The starting design is a 69-residue helical minibinder that lies across a mostly loop-built surface of serine acetyltransferase from Gammaproteobacteria.

Target sequence: MLDDFRADVRRLKAQPGYRGIAWWMLDQSFWVILTYRVLASARGTPLHAPVRILEKFAEFVFKCYVPTTATIGPGLVIWHAFGIIVNGKTRIGANCTLYARVCIGNRWPGDGTPVIGDNVTIGTGACIFGPVVIPDNYVVKANAVLTPASFARSANPPSHPEPSTGVAS

Starting binder: SAREEKAVENTLDSLKTMSPENRADFIAQLREFAKGSPKYGYLYKEVIKRMDPKELADAMRRIAEAAAQ

Predicted starting complex, target first:
Amino acid sequence: MLDDFRADVRRLKAQPGYRGIAWWMLDQSFWVILTYRVLASARGTPLHAPVRILEKFAEFVFKCYVPTTATIGPGLVIWHAFGIIVNGKTRIGANCTLYARVCIGNRWPGDGTPVIGDNVTIGTGACIFGPVVIPDNYVVKANAVLTPASFARSANPPSHPEPSTGVAS
Amino acid sequence: SAREEKAVENTLDSLKTMSPENRADFIAQLREFAKGSPKYGYLYKEVIKRMDPKELADAMRRIAEAAAQ
């Protein structure tokens, strides 16, 4: 079993509400993650043509697009693998959590692709489009739409005078 | 690591197609987050090392101009 997949299982066991490996293996998320890990490990081998075929078959079966060209760190958790789309040039760090209907891609052809840090949670239906850098430990709210313009202001806010209060009132 | 090298290659390819303004914003974001993350630090260092020198110089000029405002 791949080291990355072992980390995926280890992190899942630590999640609140974990009901056992047998219950998780009935979930499509198990199969989407396992398929990605196995096919990604085989992509740089002479088996690249069979890998591309199996990748398309998995896409058809699971209705999720998680290509082997995307780089996803260990400890991936998916709750649940329905309608997930990940661009093939995306970097996703370690210990990330993806919810259903997450879309990670470019806004336009040639617009660039997201880079996502470690320990990021991406809520149900969230979209991350274009060359956005998501910092470690960030939580993308459900149904949020992040683009370079909107997120750049959040990640690197302009300097603003802050009310100087050491006391809540 | 083959995964980190792939990420660097993907990022460099992405940078080639960005507008000059988006490229500068992206580099500024990556640099800022590299201060607090070893993995962003590796990505930033390798990207800066391998970028087209003219594109890098333009991005750094734009970042400096934005900081002066």

All structures and binding effects described here are computed predictions, not measurements.

On binder helix 1, Arg3 forms a salt bridge with target Asp4, and Ser14 hydrogen-bonds to target Thr113. Helix 2 sets Phe26, Leu30 and Phe33 against a hydrophobic patch made of target Val115, Pro131, Val133 and Pro135. On helix 3, Lys39 pairs with target Asp118, and Tyr40 hydrogen-bonds to the target backbone. Each mutant is built on, and compared with, the current lead, the best design so far.

## Mutant 1

What does Lys6Thr + Phe26Tyr + Glu32Val do?

Result: It ranks lower than the start, with no reliable pose. Binder Lys6 had touched target Thr71, Phe26 had covered the hydrophobic patch, and Glu32 had no lasting contact. A hydroxyl may suit that patch poorly, but the mutations' effects cannot be separated.

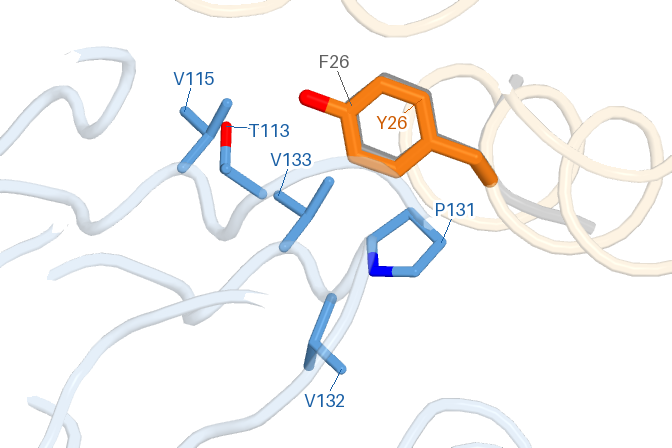
Phe26Tyr, with the old side chain gray, the new one orange, and target residues including Val115, Pro131 and Val133 blue. The close-ups each come from a single predicted structure, whose polar contacts are dashed; some don't hold up in repeat predictions, and the text doesn't count them.

## Mutant 2

How does Asn10Ser fare in helix 1?

Result: It underperforms in silico. Asn10 had rested against target Lys89, and the serine version cannot be placed with confidence. The contacts offer no clear cause.

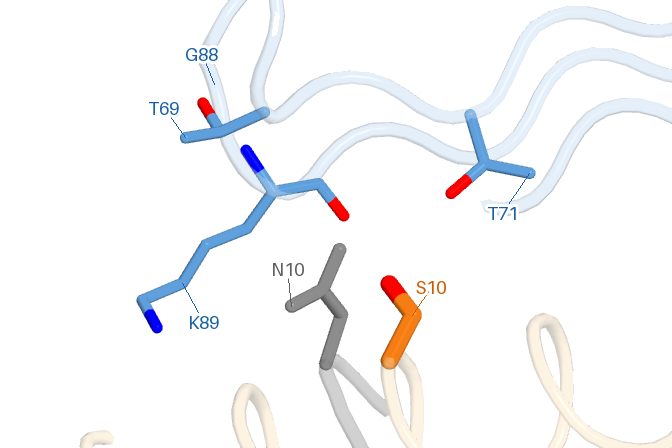
Asn10Ser beside target Thr69, Gly88 and Lys89.

## Mutant 3

What follows from Phe33Tyr in helix 2?

Result: This mutant ranks higher and becomes the current lead. Both rings lie against target Val133 and Pro135, so the hydrophobic packing survives. The hydroxyl has no identified partner, which leaves the gain unexplained.

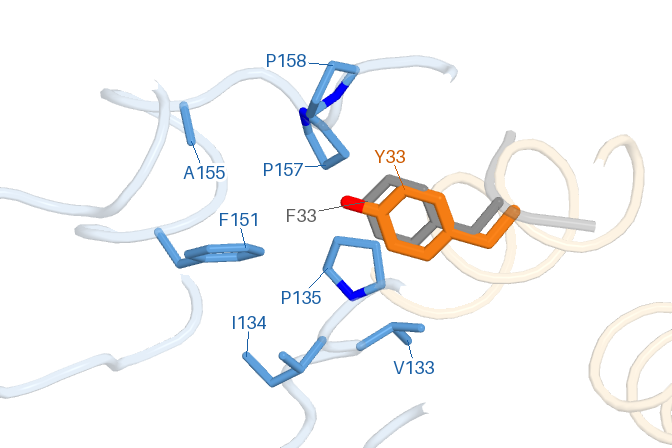
Phe33Tyr near target Val133, Pro135 and Pro158.

## Mutant 4

How does Arg3Tyr + Ser14Glu + Lys45Arg compare?

Result: It is far inferior by the score, and its placement is uncertain. Tyrosine cannot keep Arg3's salt bridge to target Asp4, and glutamate replaces the serine that bonded to target Thr113. Binder Lys45, in helix 3, had no steady partner. Any of the three could contribute.

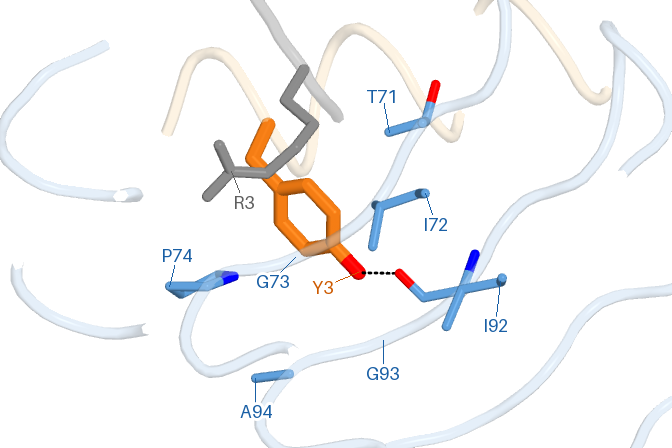
Arg3Tyr with target Thr71, Gly73 and Pro74.

## Mutant 5

What about Arg3Tyr alone?

Result: By the model, it is much less likely to bind, and no dependable pose emerges. Arg3 had paired with target Asp4 while lying along Thr71 and Gly73. This mutation suffices for a large drop, probably because a neutral ring cannot replace the charge pair.

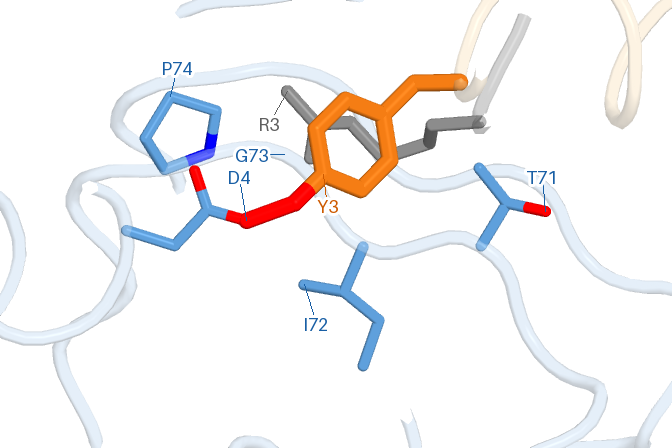
Arg3Tyr near target Asp4, Thr71 and Gly73.

## Mutant 6

Does Lys39Arg in helix 3 matter?

Result: It ranks far higher and is carried forward. In the preceding lead, Lys39 only grazed target Arg91, Ala94 and Asp118. Arginine makes a salt bridge with Asp118, despite the like charge of Arg91 nearby. Its longer reach and broad charged group may secure that pairing. Binder Thr17 and Tyr40 also gain hydrogen bonds to the target backbone.

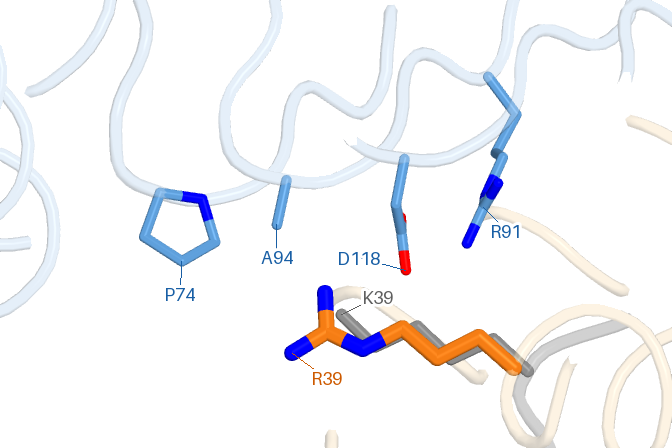
Lys39Arg beside target Arg91, Ala94 and Asp118.

## Mutant 7

What happens with Arg3Ser + Thr17Asn + Asn22Thr?

Result: The mutant underperforms badly in silico and has no trustworthy pose. Binder Arg3 had paired with target Asp4, Thr17 had bonded to the target's Gly112 backbone, and Asn22 to its Asp111 and Arg153. Losing the arginine is a plausible cause, given mutant 5, but is not isolated here.

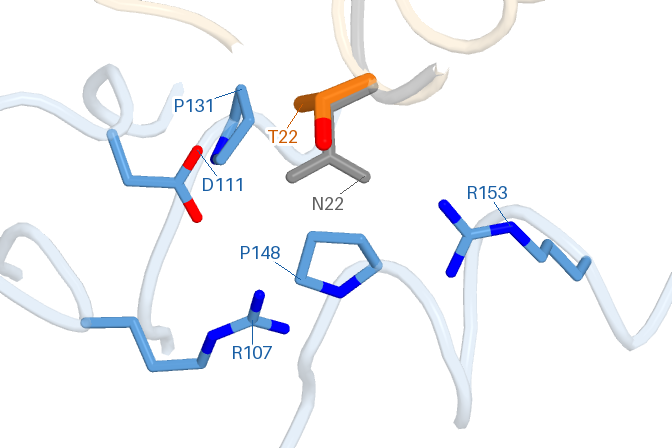
Asn22Thr, laid onto the earlier design's pose, near target Arg107, Asp111 and Arg153.

## Mutant 8

Where does Asn10Gln rank?

Result: It ranks far lower, without a convincing pose. Asn10 had hydrogen-bonded to the backbone of target Thr69 and touched target Lys89. An amide one carbon longer may disturb a fit on which this particular lead depends.

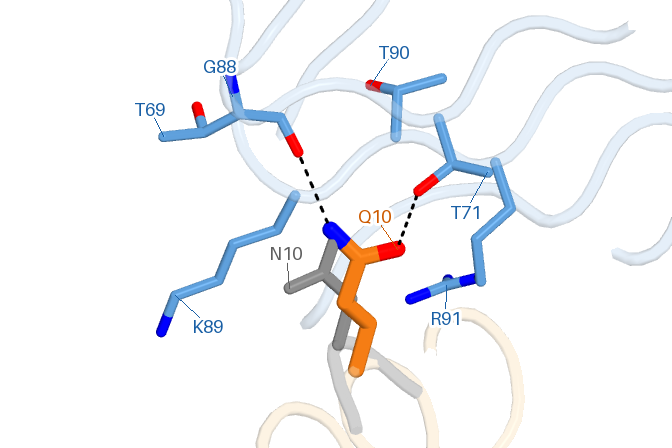
Asn10Gln near target Thr69, Gly88 and Lys89.

## Mutant 9

What is the effect of Ser14Asp in helix 1?

Result: Superior by the score, it becomes the current lead. Aspartate keeps serine's hydrogen bonds to target Thr113 and adds salt bridges to target Lys89 and Arg91. Binder Thr11 also bonds to Arg91, though a few contacts elsewhere disappear. An acid facing two basic residues likely explains the gain.

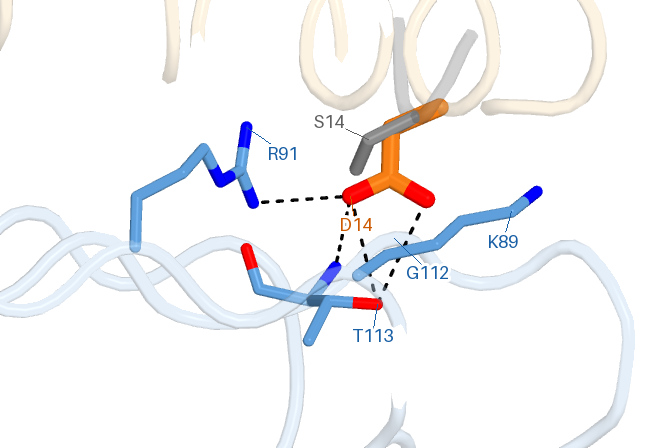
Ser14Asp among target Lys89, Arg91, Gly112 and Thr113.

## Mutant 10

How does the longer acid of Asp14Glu compare?

Result: It is inferior by the score, so Asp14 stays. Glutamate retains the links to target Arg91 and Thr113, but merely touches Lys89, which now pairs with binder Asp13. The shorter acid seems better placed to engage both positive charges.

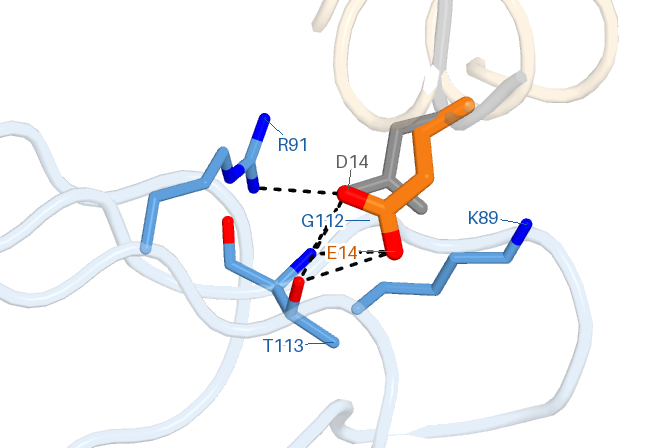
Asp14Glu among target Lys89, Arg91, Gly112 and Thr113.

## Mutant 11

What does Ile27Leu do in helix 2?

Result: The ranking hardly moves, and the lead stands. Neither side chain makes lasting contact with the target, which probably explains the indifference.

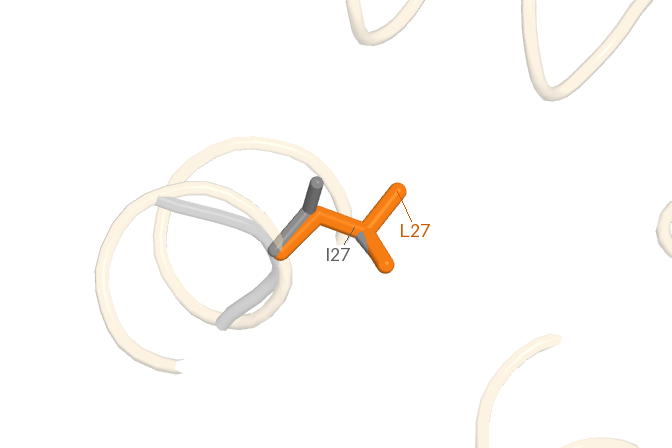
Ile27Leu, with no target residue close enough to draw.

## Mutant 12

How does Asn10Gln fare on the current lead?

Result: It ranks about level and is not kept. Glutamine preserves the bond to target Thr69's backbone but gives up packing against target Lys89 and Arg91. Only Ser14Asp distinguishes this design from mutant 8, suggesting that its salt bridges make position 10 more forgiving.

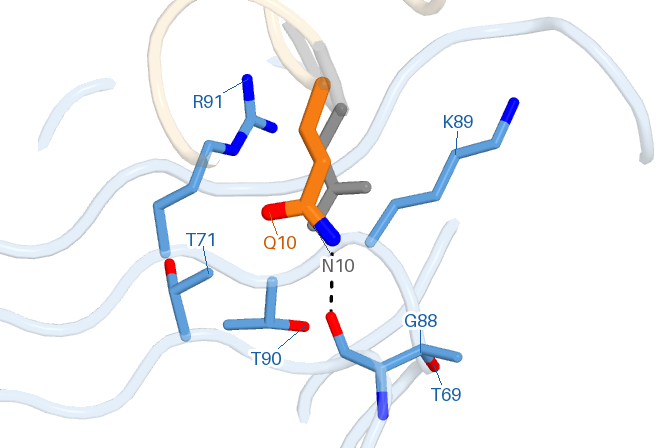
Asn10Gln with target Thr69, Lys89 and Arg91.

## Mutant 13

What comes of Lys6Arg in helix 1?

Result: The model finds it about as likely to bind, so Lys6 remains. Either residue lies against target Thr69 and Thr71, but arginine approaches the like charge of target Arg43. Binder Arg39 also loses its salt bridge to target Asp118 without evident cost, so that bridge may not wholly explain mutant 6.

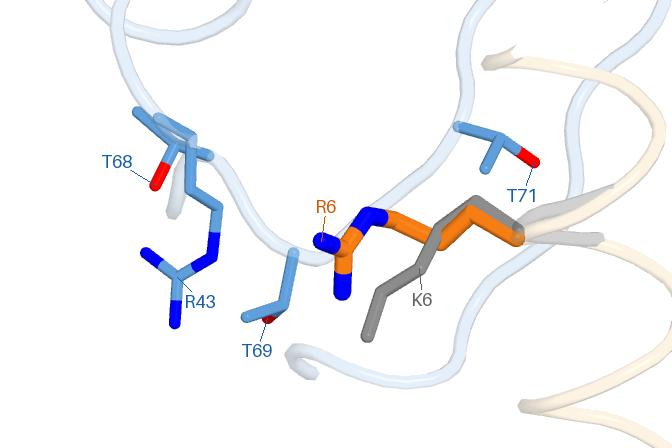
Lys6Arg near target Arg43, Thr69 and Thr71.

## Mutant 14

Where does Asn10Gln + Asn22Asp + Tyr40Leu rank?

Result: It outperforms the current lead in silico, and all three mutations are kept. Gln10 bonds to the backbone of target Gly88 as well as Thr69. In helix 2, Asp22 trades a hydrogen bond with target Asp111 for a salt bridge with target Arg107, although Asp111's like charge stays close. Leu40 loses tyrosine's bonds to the target backbone at Val115, Gly117 and Ile134, and only brushes the surface. The new polar contacts may outweigh that loss, but no single mutation can take the credit.

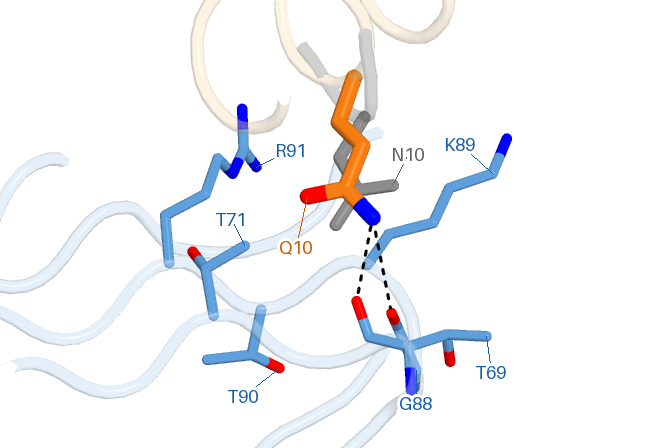
Asn10Gln beside target Thr69, Gly88 and Lys89.

## Mutant 15

What happens with Gln10Ala?

Result: It is comparable by the score, and Gln10 stays. Alanine forfeits the bonds to target Thr69 and Gly88, while binder Asp14 regains a hydrogen bond to target Thr113. Glutamine's bonds therefore appear dispensable in this setting.

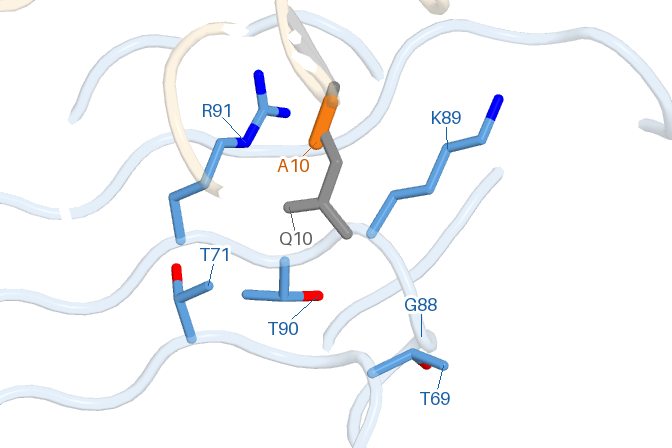
Gln10Ala near target Thr69, Gly88, Lys89 and Arg91.

## Mutant 16

How does Lys6Arg fare on this lead?

Result: It roughly ties and is not adopted. Arginine still touches target Thr71, but loses lysine's contacts with target Thr69 and sits near target Arg43. The larger cation seems to offer nothing extra here.

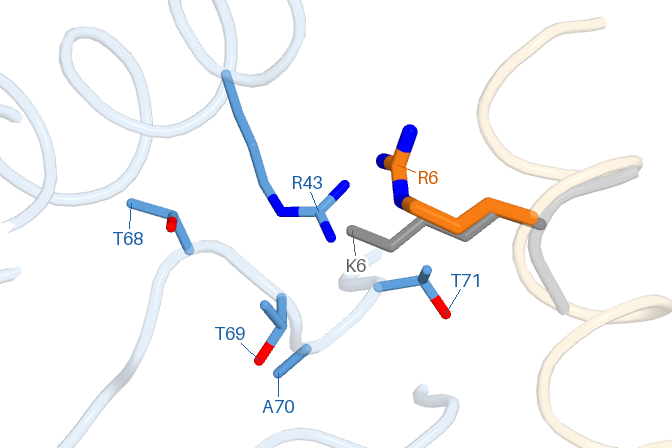
Lys6Arg with target Arg43, Thr69 and Thr71.

## The best design and what the target wants

Mutant 14 is the overall best, carrying Asn10Gln + Ser14Asp + Asn22Asp + Phe33Tyr + Lys39Arg + Tyr40Leu. It ranks far above the start, and its interface is confidently predicted.

Final binder: SAREEKAVEQTLDDLKTMSPEDRADFIAQLREYAKGSPRLGYLYKEVIKRMDPKELADAMRRIAEAAAQ

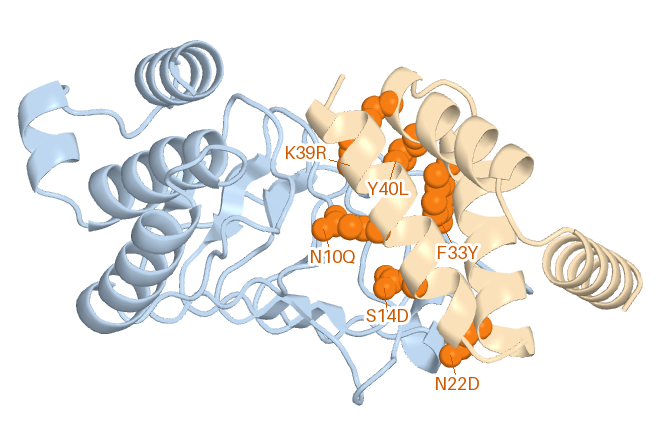
The final complex, with the target pale blue, the binder pale orange, and side chains that differ from the start as orange spheres.

The predictions favor a hydrophobic center flanked by matched charges. Binder Phe26, Leu30, Tyr33 and Leu43 cover the target's patch of Val115, Pro131, Val133 and Pro135, with tyrosine preferred over phenylalanine at 33. Around it, they favor arginine at 3 for target Asp4, arginine at 39 near target Asp118, and aspartate at 14 for target Lys89 and Arg91. Binder Asp22, facing target Arg107, and binder Leu40 are supported only as part of a combination.

With Asp14 present, binder position 10 tolerates asparagine, glutamine or alanine in the settings tried. Position 6 accepts lysine or arginine, and 27 isoleucine or leucine. The predictions argue against giving up Arg3, lengthening Asp14 to glutamate, or changing Asn10 while position 14 is still serine.